# Mutations in an antibody Fv modelled against the Drosophila La protein homolog

The target is the HTH La-type RNA-binding domain of the La protein homolog from Drosophila melanogaster.

Target sequence: AGGFTKQERAIIRQVEYYFGDANLNRDKFLREQIGKNEDGWVPLSVLVTFKRLASLSTDLSEIVAALNKSEEGLVEISEDKLSLRRHPERPIPE

Starting Fv, numbered sequentially along each chain: VH: QVQLVQSGAEVKKPGASVKVSCKAFGYTFTDYKIHWVRQAPGQGLEWVGWIDPGSGETNYAQKFQGRVTMTRDTSISTAYMELSRLRSDDTAVYYCARGTMNAWYLAIWGQGTMVTVSS VL: DIQMTQSPSSVSASVGDRVTIACRASESISFHFNWYQQRPGKAPQLLIYAASFLHSGVPSRFSGSGSGTDFTLTINSLQPEDFATYYCQQTYKLPLTFGGGTKLEIK

Backbone model:
């Protein structure tokens, strides 16, 4: 699919903000979620409780569909489409 | 250590006002909303509202609109809740609590402030 | 406002028992749901967030499940320190609202 809706752009920007350097530097809760497993996966069910994302969508399928259109390469979607992570080649700041 | 420390117990008469303070330690005060939750003796938990210490923006439960004012002083990392026109059914322990950066799970709680309203 | 209905209001149980507490939201709230534990004379403490995830330091005998409108908290192999009041909470919409509480008492 070539086009983005305004909603899809907003979802992508918000999720990429969460996994961006600035937010991860300050968001102890999200850093703890990432650290709960060796591979850094964070459940979408947790992420949809984040208030800015929740105001855009709580539909996991809609969020995954939007993220599949992202060209930034910052956030990876798990095989079962239930988790997100910061791409391993884009290391989290210390 | 992240901590919220509240002011001491208050005894008030009906019609008066009370102002409870909540001082934050161990984190950047302006990055997290402060929620206020009360609990009448033997009763459950009731959300009063929140303040965003960075912007000063507030949101109050409708039940408290017009009687509650939440403020903060960022220079001393302290949030305040003032409740006016007190009634006997405002007798409760008042808690301040902090959510996470991006969500409203109340992971850090103050010790509570008992406010007693009696004639 | 979203109403949270908790049941039962109290439970008597013995150390070692398994206890299940239910909470129902008046409308769908997705995973915007938490459980809190409050011991007598203490502030509430976050137990479970996003319906099923244990807060840091919470023992694995606690578990939560559900999404949408129906949620449960299960405590396996009850310990003496688990005798407390448990509150559910929605975080889907403001105002934030809590269930009425479930008091877990020793039998």
């Amino acid at each position: 699919a070539g086009g983005f809706t305004k909603q899809e752009r907003a979802i992508i920007r918000q999720v990429e903000y969460y996994f961006g350097d600035a937010n991860l530097n300050r968001d102890k809760f999200l850093r703890e979620q990432i650290g709960k497993n060796e591979d850094g996966w964070v459940p979408l069910s947790v992420l949809v409780t984040f208030k800015r994302l929740a105001s855009l969508s709580t539909d996991l399928s809609e969020i995954v569909a939007a993220l599949n259109k992202s060209e930034e390469g910052l956030v990876e979607i798990s095989e079962d489409k239930l988790s997100l992570r910061r791409h391993p080649e884009r290391p989290i700041p210390e | 250590q992240v901590q919220l420390v509240q002011s001491g117990a208050e005894v008030k008469k009906p019609g008066a006002s009370v102002k409870v303070s909540c001082k934050a330690f161990g984190y950047t005060f302006t990055d997290y909303k402060i929620h206020w939750v009360r609990q009448a003796p033997g009763q459950g938990l009731e959300w009063v509202g929140w303040i965003d210490p960075g912007s000063g923006e507030t949101n109050y439960a409708q039940k408290f609109q017009g009687r509650v004012t939440m403020t903060r002083d960022t220079s001393i990392s302290t949030a305040y809740m003032e409740l006016s026109r007190l009634r006997s059914d405002d007798t409760a322990v008042y808690y301040c609590a902090r959510g996470t950066m991006n969500a409203w799970y109340l992971a850090i709680w103050g010790q509570g402030t008992m406010v007693t309203v009696s004639s | 406002d979203i109403q949270m209905t908790q049941s039962p209001s109290s439970v008597s149980a013995s150390v070692g028992d398994r206890v299940t507490i239910a909470c129902r939201a008046s409308e769908s709230i997705s995973f915007h749901f938490n459980w809190y534990q409050q011991r007598p004379g203490k502030a509430p403490q976050l137990l479970i967030y996003a319906a099923s995830f244990l807060h840091s330091g919470v023992p694995s005998r606690f578990s939560g499940s559900g999404s949408g409108t129906d949620f449960t908290l299960t405590i396996n192999s009850l310990q003496p320190e688990d005798f407390a009041t448990y509150y559910c909470q929605q975080t889907y919409k403001l105002p934030l609202t809590f269930g009425g509480g479930t008091k877990l008492e020793i039998k």

All structures and binding outcomes described here are computed predictions, not experimental measurements.

## Trial 1: VL Thr91Asp

With VL Thr91Asp, the Fv is predicted to bind the target more tightly. This CDR-L3 position already hydrogen-bonds to target Lys51 through its backbone. Aspartate keeps that bond and adds a salt bridge to the same lysine, which probably outweighs the loss of a hydrogen bond between VH Asn102 and target Asn23. The variant becomes the parent, the design on which further mutations are made.

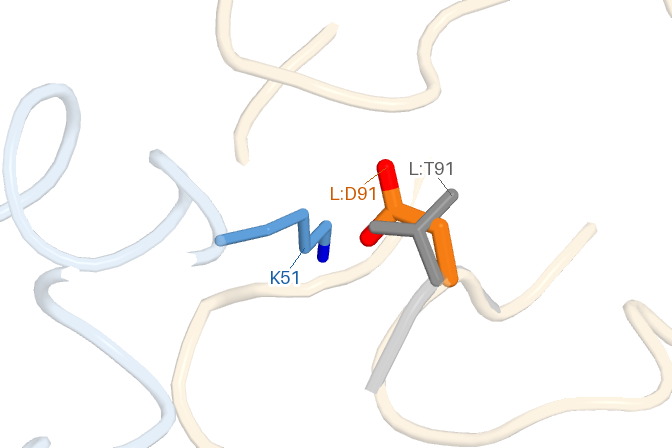
VL Thr91Asp beside target Lys51, with the old side chain in gray, the new one in orange and the target in blue. Each close-up shows one of several predicted models, with close polar atoms joined by dashes; the text follows the consensus of the predictions, so the two can differ.

## Trial 2: VH Met101Asp

Compared with the parent, VH Met101Asp is predicted to reduce affinity sharply. The CDR-H3 methionine lies against target Arg26 and Asp27. Aspartate hydrogen-bonds to the backbone of target Lys28 and Phe29, but its negative charge sits close to Asp27, where repulsion is likely. The salt bridges from VH Asp31 to target Arg26 and from VL Asp91 to target Lys51 also disappear. Methionine is retained.

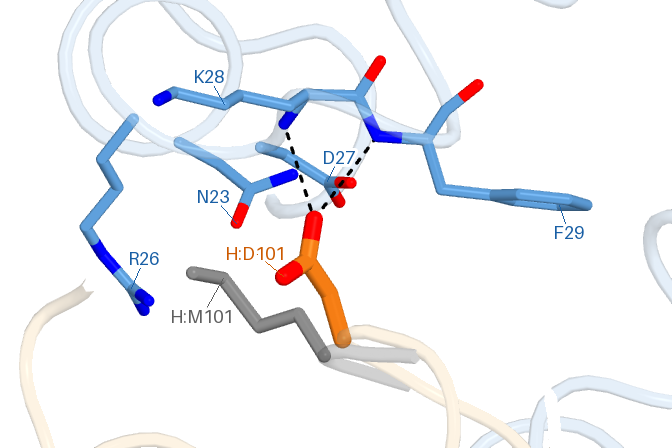
VH Met101Asp with target Asn23, Arg26, Asp27, Lys28 and Phe29.

## Trial 3: VH Met101His

The VH Met101His variant is computed to underperform the parent by a wide margin and is set aside. No reliable binding pose emerges, so the new contacts cannot be assigned. A rigid, polar ring may be unable to follow target Arg26 and Asp27 as the flexible methionine does.

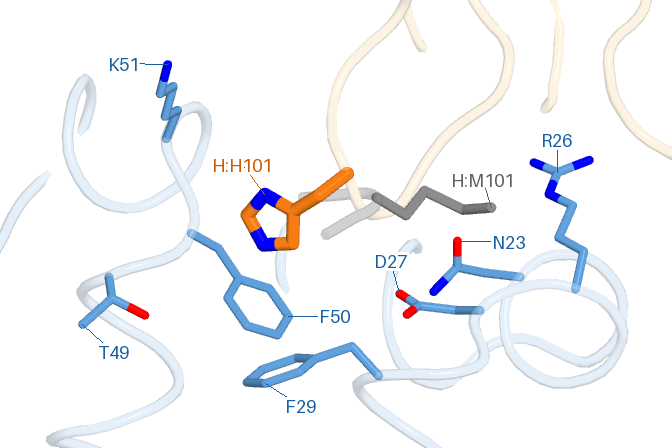
VH Met101His with target residues including Arg26, Asp27 and Phe29.

## Trial 4: VL His32Lys

The Fv with VL His32Lys is expected to bind far less avidly than the parent. In CDR-L1, histidine hydrogen-bonds to the backbone of target Val48 and rests against Thr49. The lysine variant cannot be placed on the target with confidence, although a long, positive side chain could plausibly conflict with nearby target Lys51. The parent is unchanged.

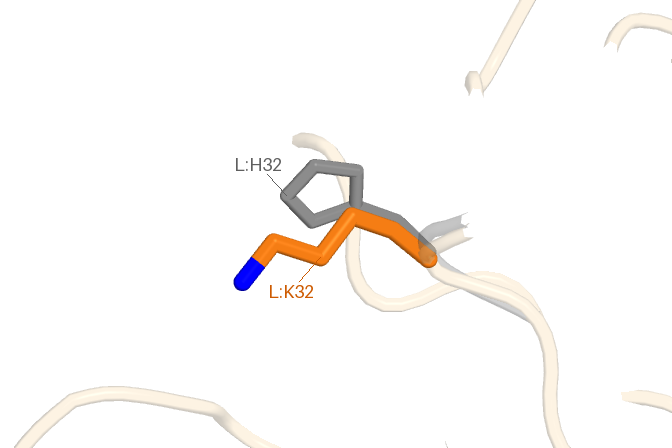
VL His32Lys, with the parent superimposed on the new pose and no target residue near enough to draw.

## Trial 5: VH Tyr32Asp

With VH Tyr32Asp, the modelled Fv binds less tightly. The CDR-H1 tyrosine only grazes target Arg26 and Lys28, and aspartate finds no stable contact despite their complementary charge. The salt bridge between VL Asp91 and target Lys51 is also lost, a distant change that the local contacts do not explain. Tyrosine stays.

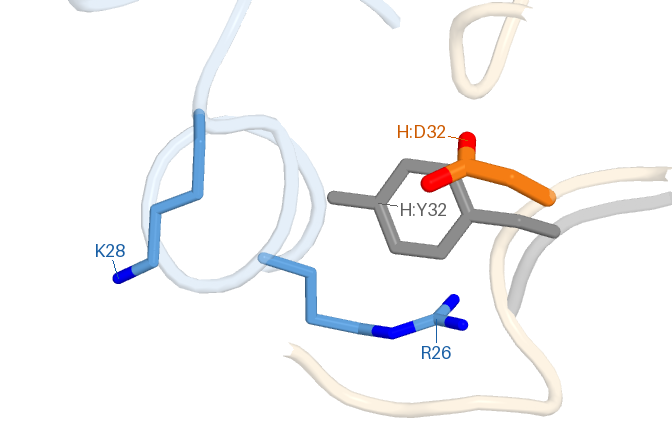
VH Tyr32Asp with target Arg26 and Lys28.

## Trial 6: VH Met101Thr

Relative to the parent, VH Met101Thr is predicted to reduce affinity. Threonine hydrogen-bonds to target Asp27 but gives up methionine's packing against Arg26 and Asp27. VH Asn102 no longer rests on target Tyr18, and VH Asp31 and VL Asp91 lose their salt bridges. Together with the aspartate and histidine variants, this suggests that a long, flexible, nonpolar side chain suits the position, and methionine is kept.

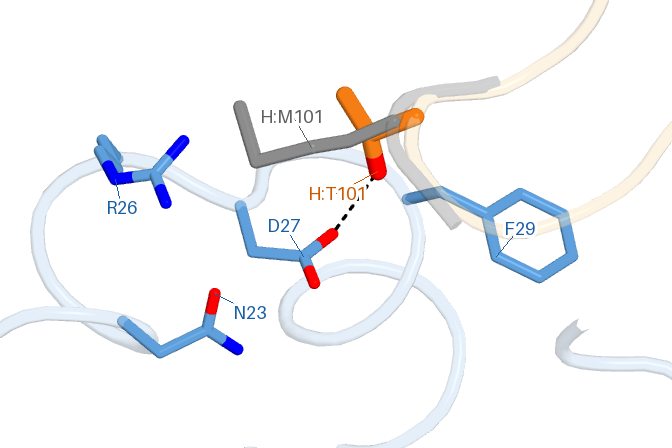
VH Met101Thr with target Asn23, Arg26, Asp27 and Phe29.

## Trial 7: VH Gly54Glu/Trp104Tyr/Tyr105Ile

The VH Gly54Glu/Trp104Tyr/Tyr105Ile variant underperforms the parent in the prediction. In CDR-H2, VH Glu54 gains a salt bridge to target Arg26 while VH Asp31 loses its own. In CDR-H3, VH Tyr104 still lies against target Lys51, and VH Ile105 keeps contact with target Phe29 but lacks tyrosine's packing and hydrogen bond to Thr49.

Elsewhere, VH Thr30 and Tyr32 engage target Arg26 and Lys28, respectively, and VH Asn102 regains its bond to target Asn23. Contacts from VH Met101 to target Asp27 and from VL Tyr49 to target Lys36 are lost. The outcome cannot be assigned to one mutation, and none is carried forward.

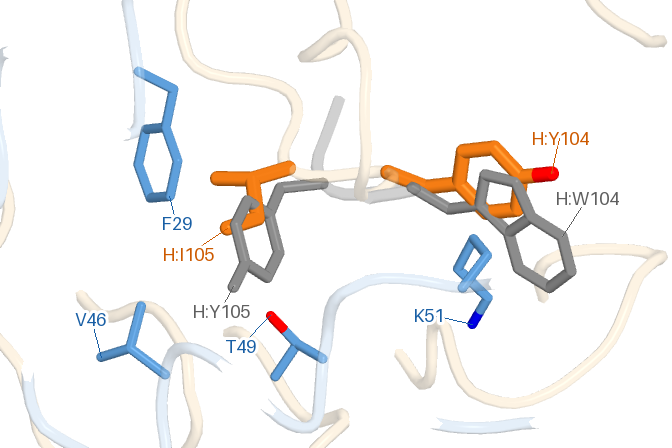
VH Trp104Tyr/Tyr105Ile with target Phe29, Val46, Thr49 and Lys51.

## Trial 8: VL Asp91Lys

The Fv with VL Asp91Lys is expected to bind much less avidly than the parent. Its pose is too uncertain to interpret. The charge reversal removes the acidic partner of target Lys51 and would put a positive group in its place, making repulsion a reasonable inference. Aspartate is retained.

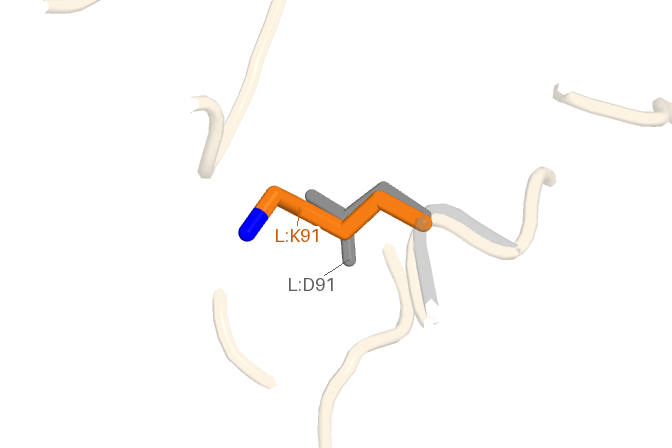
VL Asp91Lys, with the parent overlaid on the new pose and no target residue within drawing range.

## Trial 9: VH Asn102Phe

With VH Asn102Phe, the Fv is predicted to bind far less tightly. This CDR-H3 asparagine nestles against target Tyr18 and Phe50, hydrogen-bonds to Asp27 and pairs its backbone with that of Lys51. The variant yields no dependable pose and is dropped. Phenylalanine has no side-chain hydrogen-bonding group and is probably too bulky for this partly polar site.

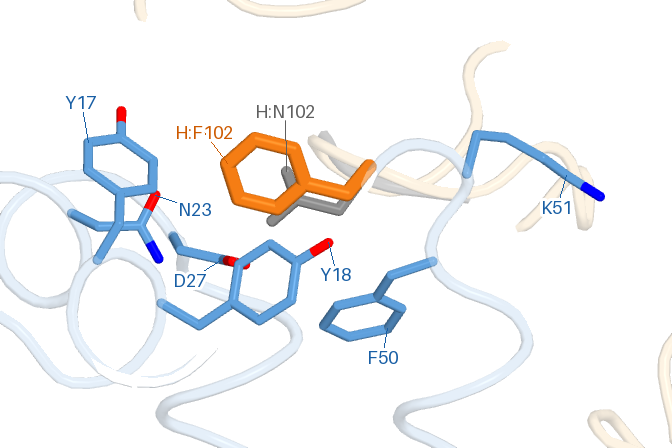
VH Asn102Phe with target Tyr17, Tyr18, Asn23, Asp27, Phe50 and Lys51.

## Trial 10: VL Asp91Phe

Compared with the parent, VL Asp91Phe is predicted to reduce affinity greatly. Phenylalanine leans on target Thr49 but loses both the backbone hydrogen bond and the salt bridge to Lys51. VH Thr30, Tyr32 and Asn102 gain contacts, whereas VH Met101 disengages from target Arg26 and Asp27, and VL Tyr49 from target Val46. Aspartate stays, and its advantage over threonine, lysine and phenylalanine points to a preference for a small acidic side chain.

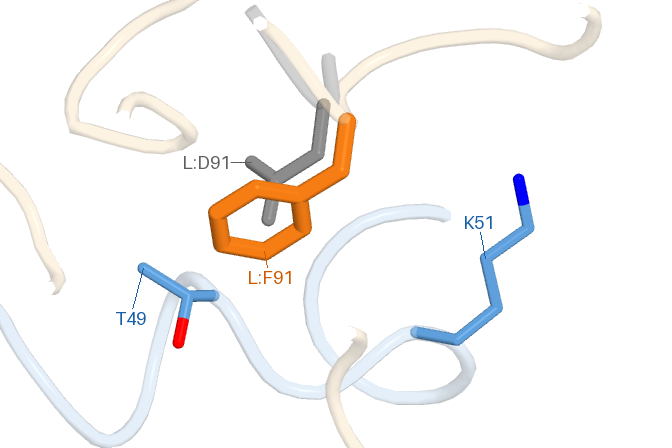
VL Asp91Phe with target Thr49 and Lys51.

## Trial 11: VH Thr100Val

The VH Thr100Val variant is computed to outperform the parent. Both side chains at this CDR-H3 position sit against target Phe29, and no other contact changes. Valine has nearly the shape of threonine, with a methyl group replacing the hydroxyl, so it probably offers the aromatic ring a better nonpolar match. The variant becomes the parent.

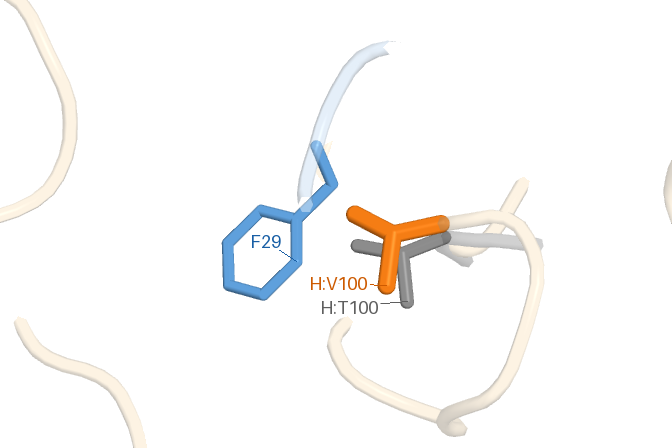
VH Thr100Val with target Phe29.

## Trial 12: VL Phe31Tyr

The Fv with VL Phe31Tyr is expected to bind about as avidly as the parent. Either ring at this CDR-L1 position lies against target Ser45, and the added hydroxyl makes no new bond to the target. The parent is unchanged.

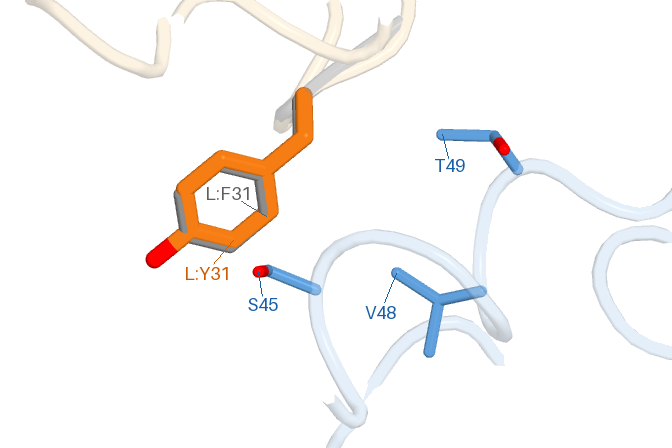
VL Phe31Tyr with target Ser45, Val48 and Thr49.

## Trial 13: VH Trp104Tyr and VL Phe31Tyr/Tyr92Arg

With VH Trp104Tyr and VL Phe31Tyr/Tyr92Arg, the modelled Fv binds about as tightly as the parent. VH Tyr104 and VL Tyr31 preserve the packing against target Lys51 and Ser45, respectively. In CDR-L3, VL Arg92 brushes target Lys51, Ala54 and Thr58, where tyrosine has no persistent contact. VL Tyr49 loses its packing against target Val46. Small effects may cancel, and the combination is not adopted.

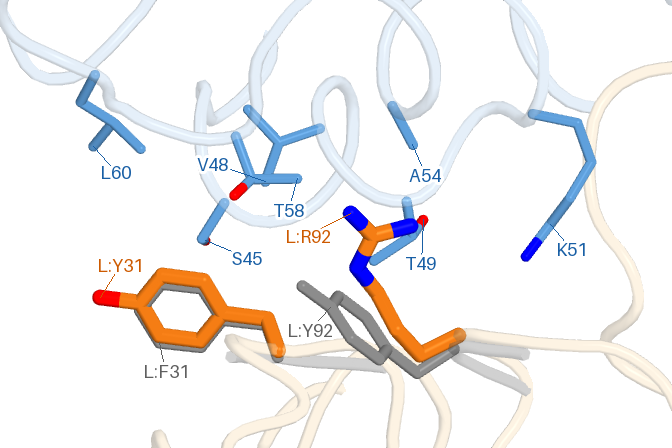
VL Phe31Tyr/Tyr92Arg with target residues including Ser45, Lys51, Ala54 and Thr58.

## Trial 14: VL Phe31Thr

Relative to the parent, VL Phe31Thr is predicted to reduce affinity sharply and is not kept. Threonine exchanges ring packing against target Ser45 for a hydrogen bond to its backbone, and VH Tyr105 loses its packing against target Thr49. Because tyrosine is tolerated at VL position 31, a broad aromatic surface seems to matter more there than a polar bond.

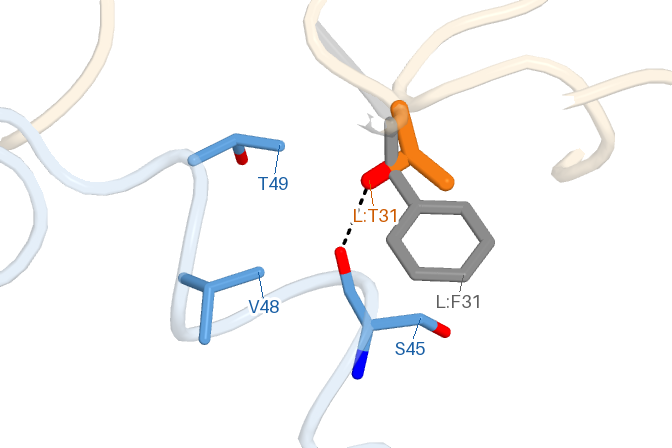
VL Phe31Thr with target Ser45, Val48 and Thr49.

## Trial 15: VH Trp104Tyr

Assessed alone, VH Trp104Tyr is computed to underperform the parent slightly. Tyrosine still lies along target Lys51, but the salt bridge from VL Asp91 to that lysine is lost. The larger indole may support the lysine a little better, although the bridge survives this mutation in trials 7 and 13. Tryptophan is retained.

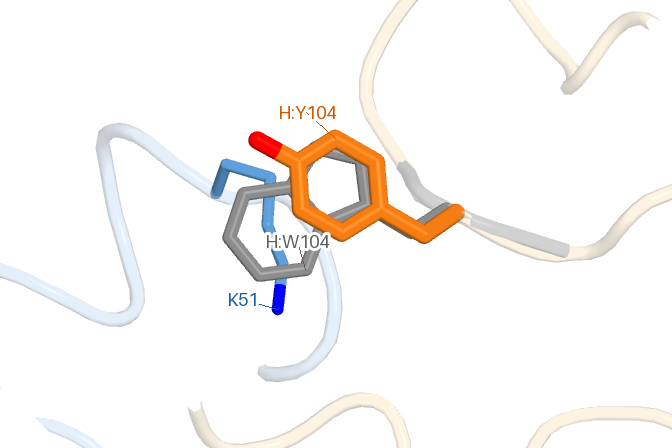
VH Trp104Tyr with target Lys51.

## Trial 16: VL Phe31Tyr/Phe53His/Tyr92Arg

The Fv with VL Phe31Tyr/Phe53His/Tyr92Arg is expected to bind more avidly than the parent. In CDR-L2, VL His53 keeps the ring packing against target Pro43 and Val46 and adds a hydrogen bond to Ser45. VL Tyr31 still rests on target Ser45, while VL Arg92 only skims target Lys51, Ala54 and Thr58. The new hydrogen bond is a plausible contributor, but no variant isolates VL Phe53His. All three mutations pass into the new parent.

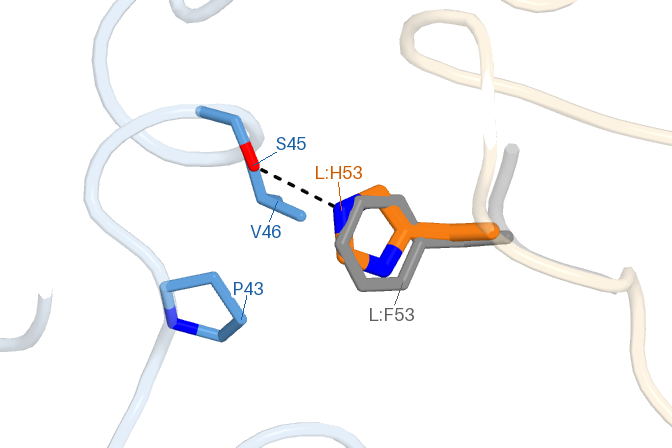
VL Phe53His with target Pro43, Ser45 and Val46.

## Trial 17: VH Tyr105Leu and VL Tyr49Ile/Arg92Ser

With VH Tyr105Leu and VL Tyr49Ile/Arg92Ser, the Fv is predicted to bind less tightly. VL Tyr49, a framework residue, spans target Phe29, Gln33 and Val46 and hydrogen-bonds to Gln33 and Lys36, whereas isoleucine reaches only Phe29. VH Leu105 likewise keeps target Phe29 but loses Thr49, and VL Ser92 merely grazes target Lys51.

The VL Asp91 salt bridge also disappears, while hydrogen bonds form from VH Asn102 to target Asn23 and from VL Ser56 to target Glu32. Losing the reach and hydroxyl groups of the tyrosines may explain the result, though the individual effects are unresolved. The parent is unchanged.

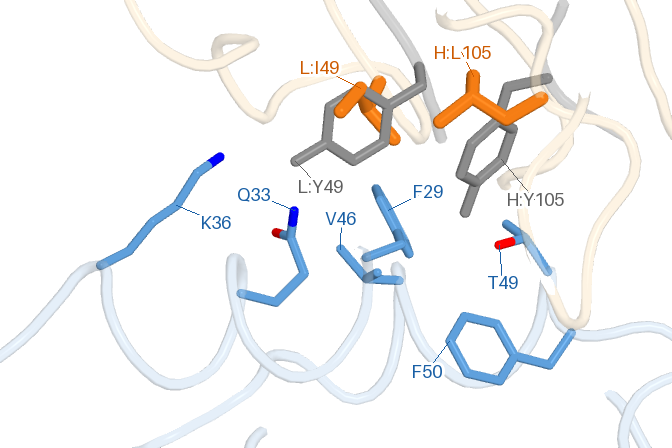
VH Tyr105Leu and VL Tyr49Ile with target Phe29, Gln33, Lys36, Val46, Thr49 and Phe50.

## Trial 18: VL His32Ser

Compared with the parent, VL His32Ser is predicted to enhance affinity. In this parent, histidine rests on target Thr49 and hydrogen-bonds to Lys51 and the Val48 backbone. Serine makes only glancing contact with these residues, but its neighbours gain packing: VL Ser30 against target Thr58, and VL Tyr31 against target Val48. A smaller side chain may let CDR-L1 settle closer, which also fits the poor prediction for the long lysine in trial 4. The variant becomes the parent.

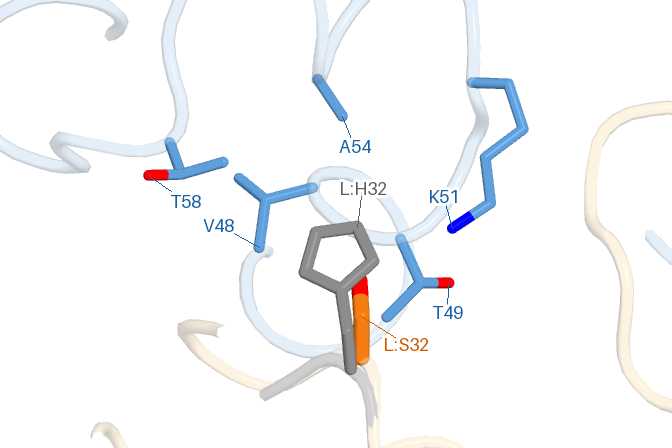
VL His32Ser with target Val48, Thr49, Lys51, Ala54 and Thr58.

## Trial 19: VL Tyr31Phe

The VL Tyr31Phe variant performs about like the parent in the prediction. Phenylalanine covers target Ser45 and Val48 just as tyrosine does, again suggesting that the ring matters and the hydroxyl is dispensable. The parent keeps tyrosine.

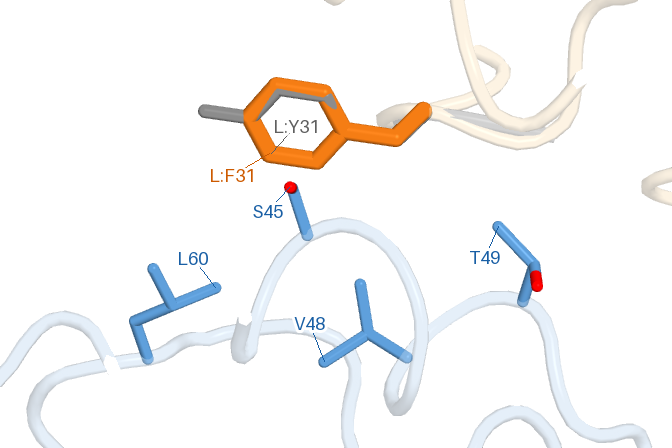
VL Tyr31Phe with target Ser45, Val48, Thr49 and Leu60.

## Final design

The best design overall comes from trial 18 and carries VH Thr100Val and VL Phe31Tyr/His32Ser/Phe53His/Thr91Asp/Tyr92Arg. It is predicted to bind far better than the starting Fv, and its interface is modelled with confidence.

Final sequence: VH: QVQLVQSGAEVKKPGASVKVSCKAFGYTFTDYKIHWVRQAPGQGLEWVGWIDPGSGETNYAQKFQGRVTMTRDTSISTAYMELSRLRSDDTAVYYCARGVMNAWYLAIWGQGTMVTVSS VL: DIQMTQSPSSVSASVGDRVTIACRASESISYSFNWYQQRPGKAPQLLIYAASHLHSGVPSRFSGSGSGTDFTLTINSLQPEDFATYYCQQDRKLPLTFGGGTKLEIK

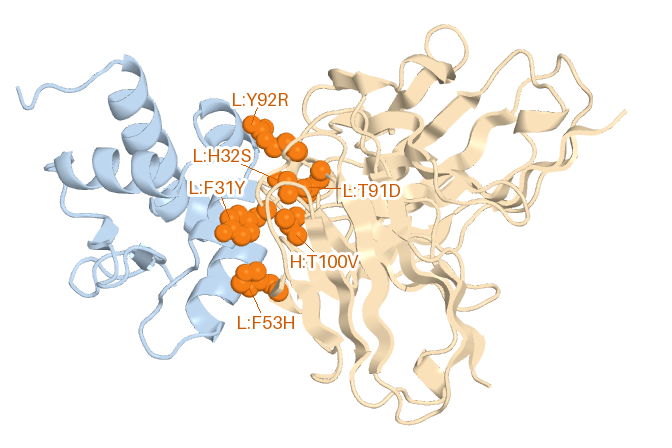
The final complex, with the target in pale blue, the Fv in pale orange and side chains that differ from the start as orange spheres.

## What the target wants from a binder

The predictions favor an interface built around CDR-H3 and the target loops containing Arg26, Asp27, Phe50 and Lys51. Target Lys51 is best served by a small acid at VL 91, a backbone hydrogen bond from VH Asn102 and an aromatic ring at VH 104, with tryptophan slightly preferred. Target Arg26 and Asp27 suit the flexible, nonpolar VH Met101, with VH Asp31 pairing with the arginine and the compact amide of VH Asn102 bonding to the aspartate.

On the target's helices, the predictions favor nonpolar valine at VH 100 against target Phe29. Tyrosines at VH 105 and VL 49 combine packing with hydrogen bonds, although the evidence for them comes from combined mutations. Near target Ser45 and Val48, the preferred arrangement is an aromatic ring at VL 31 beside a small residue at VL 32, with histidine at VL 53 a possible further benefit.

The predictions disfavor like charges beside target Asp27 or Lys51, phenylalanine at VH 102 or VL 91, and polar replacements for VH Met101. They also argue against trading packing for a hydrogen bond from a shorter side chain, as threonine does at VH 101 and VL 31.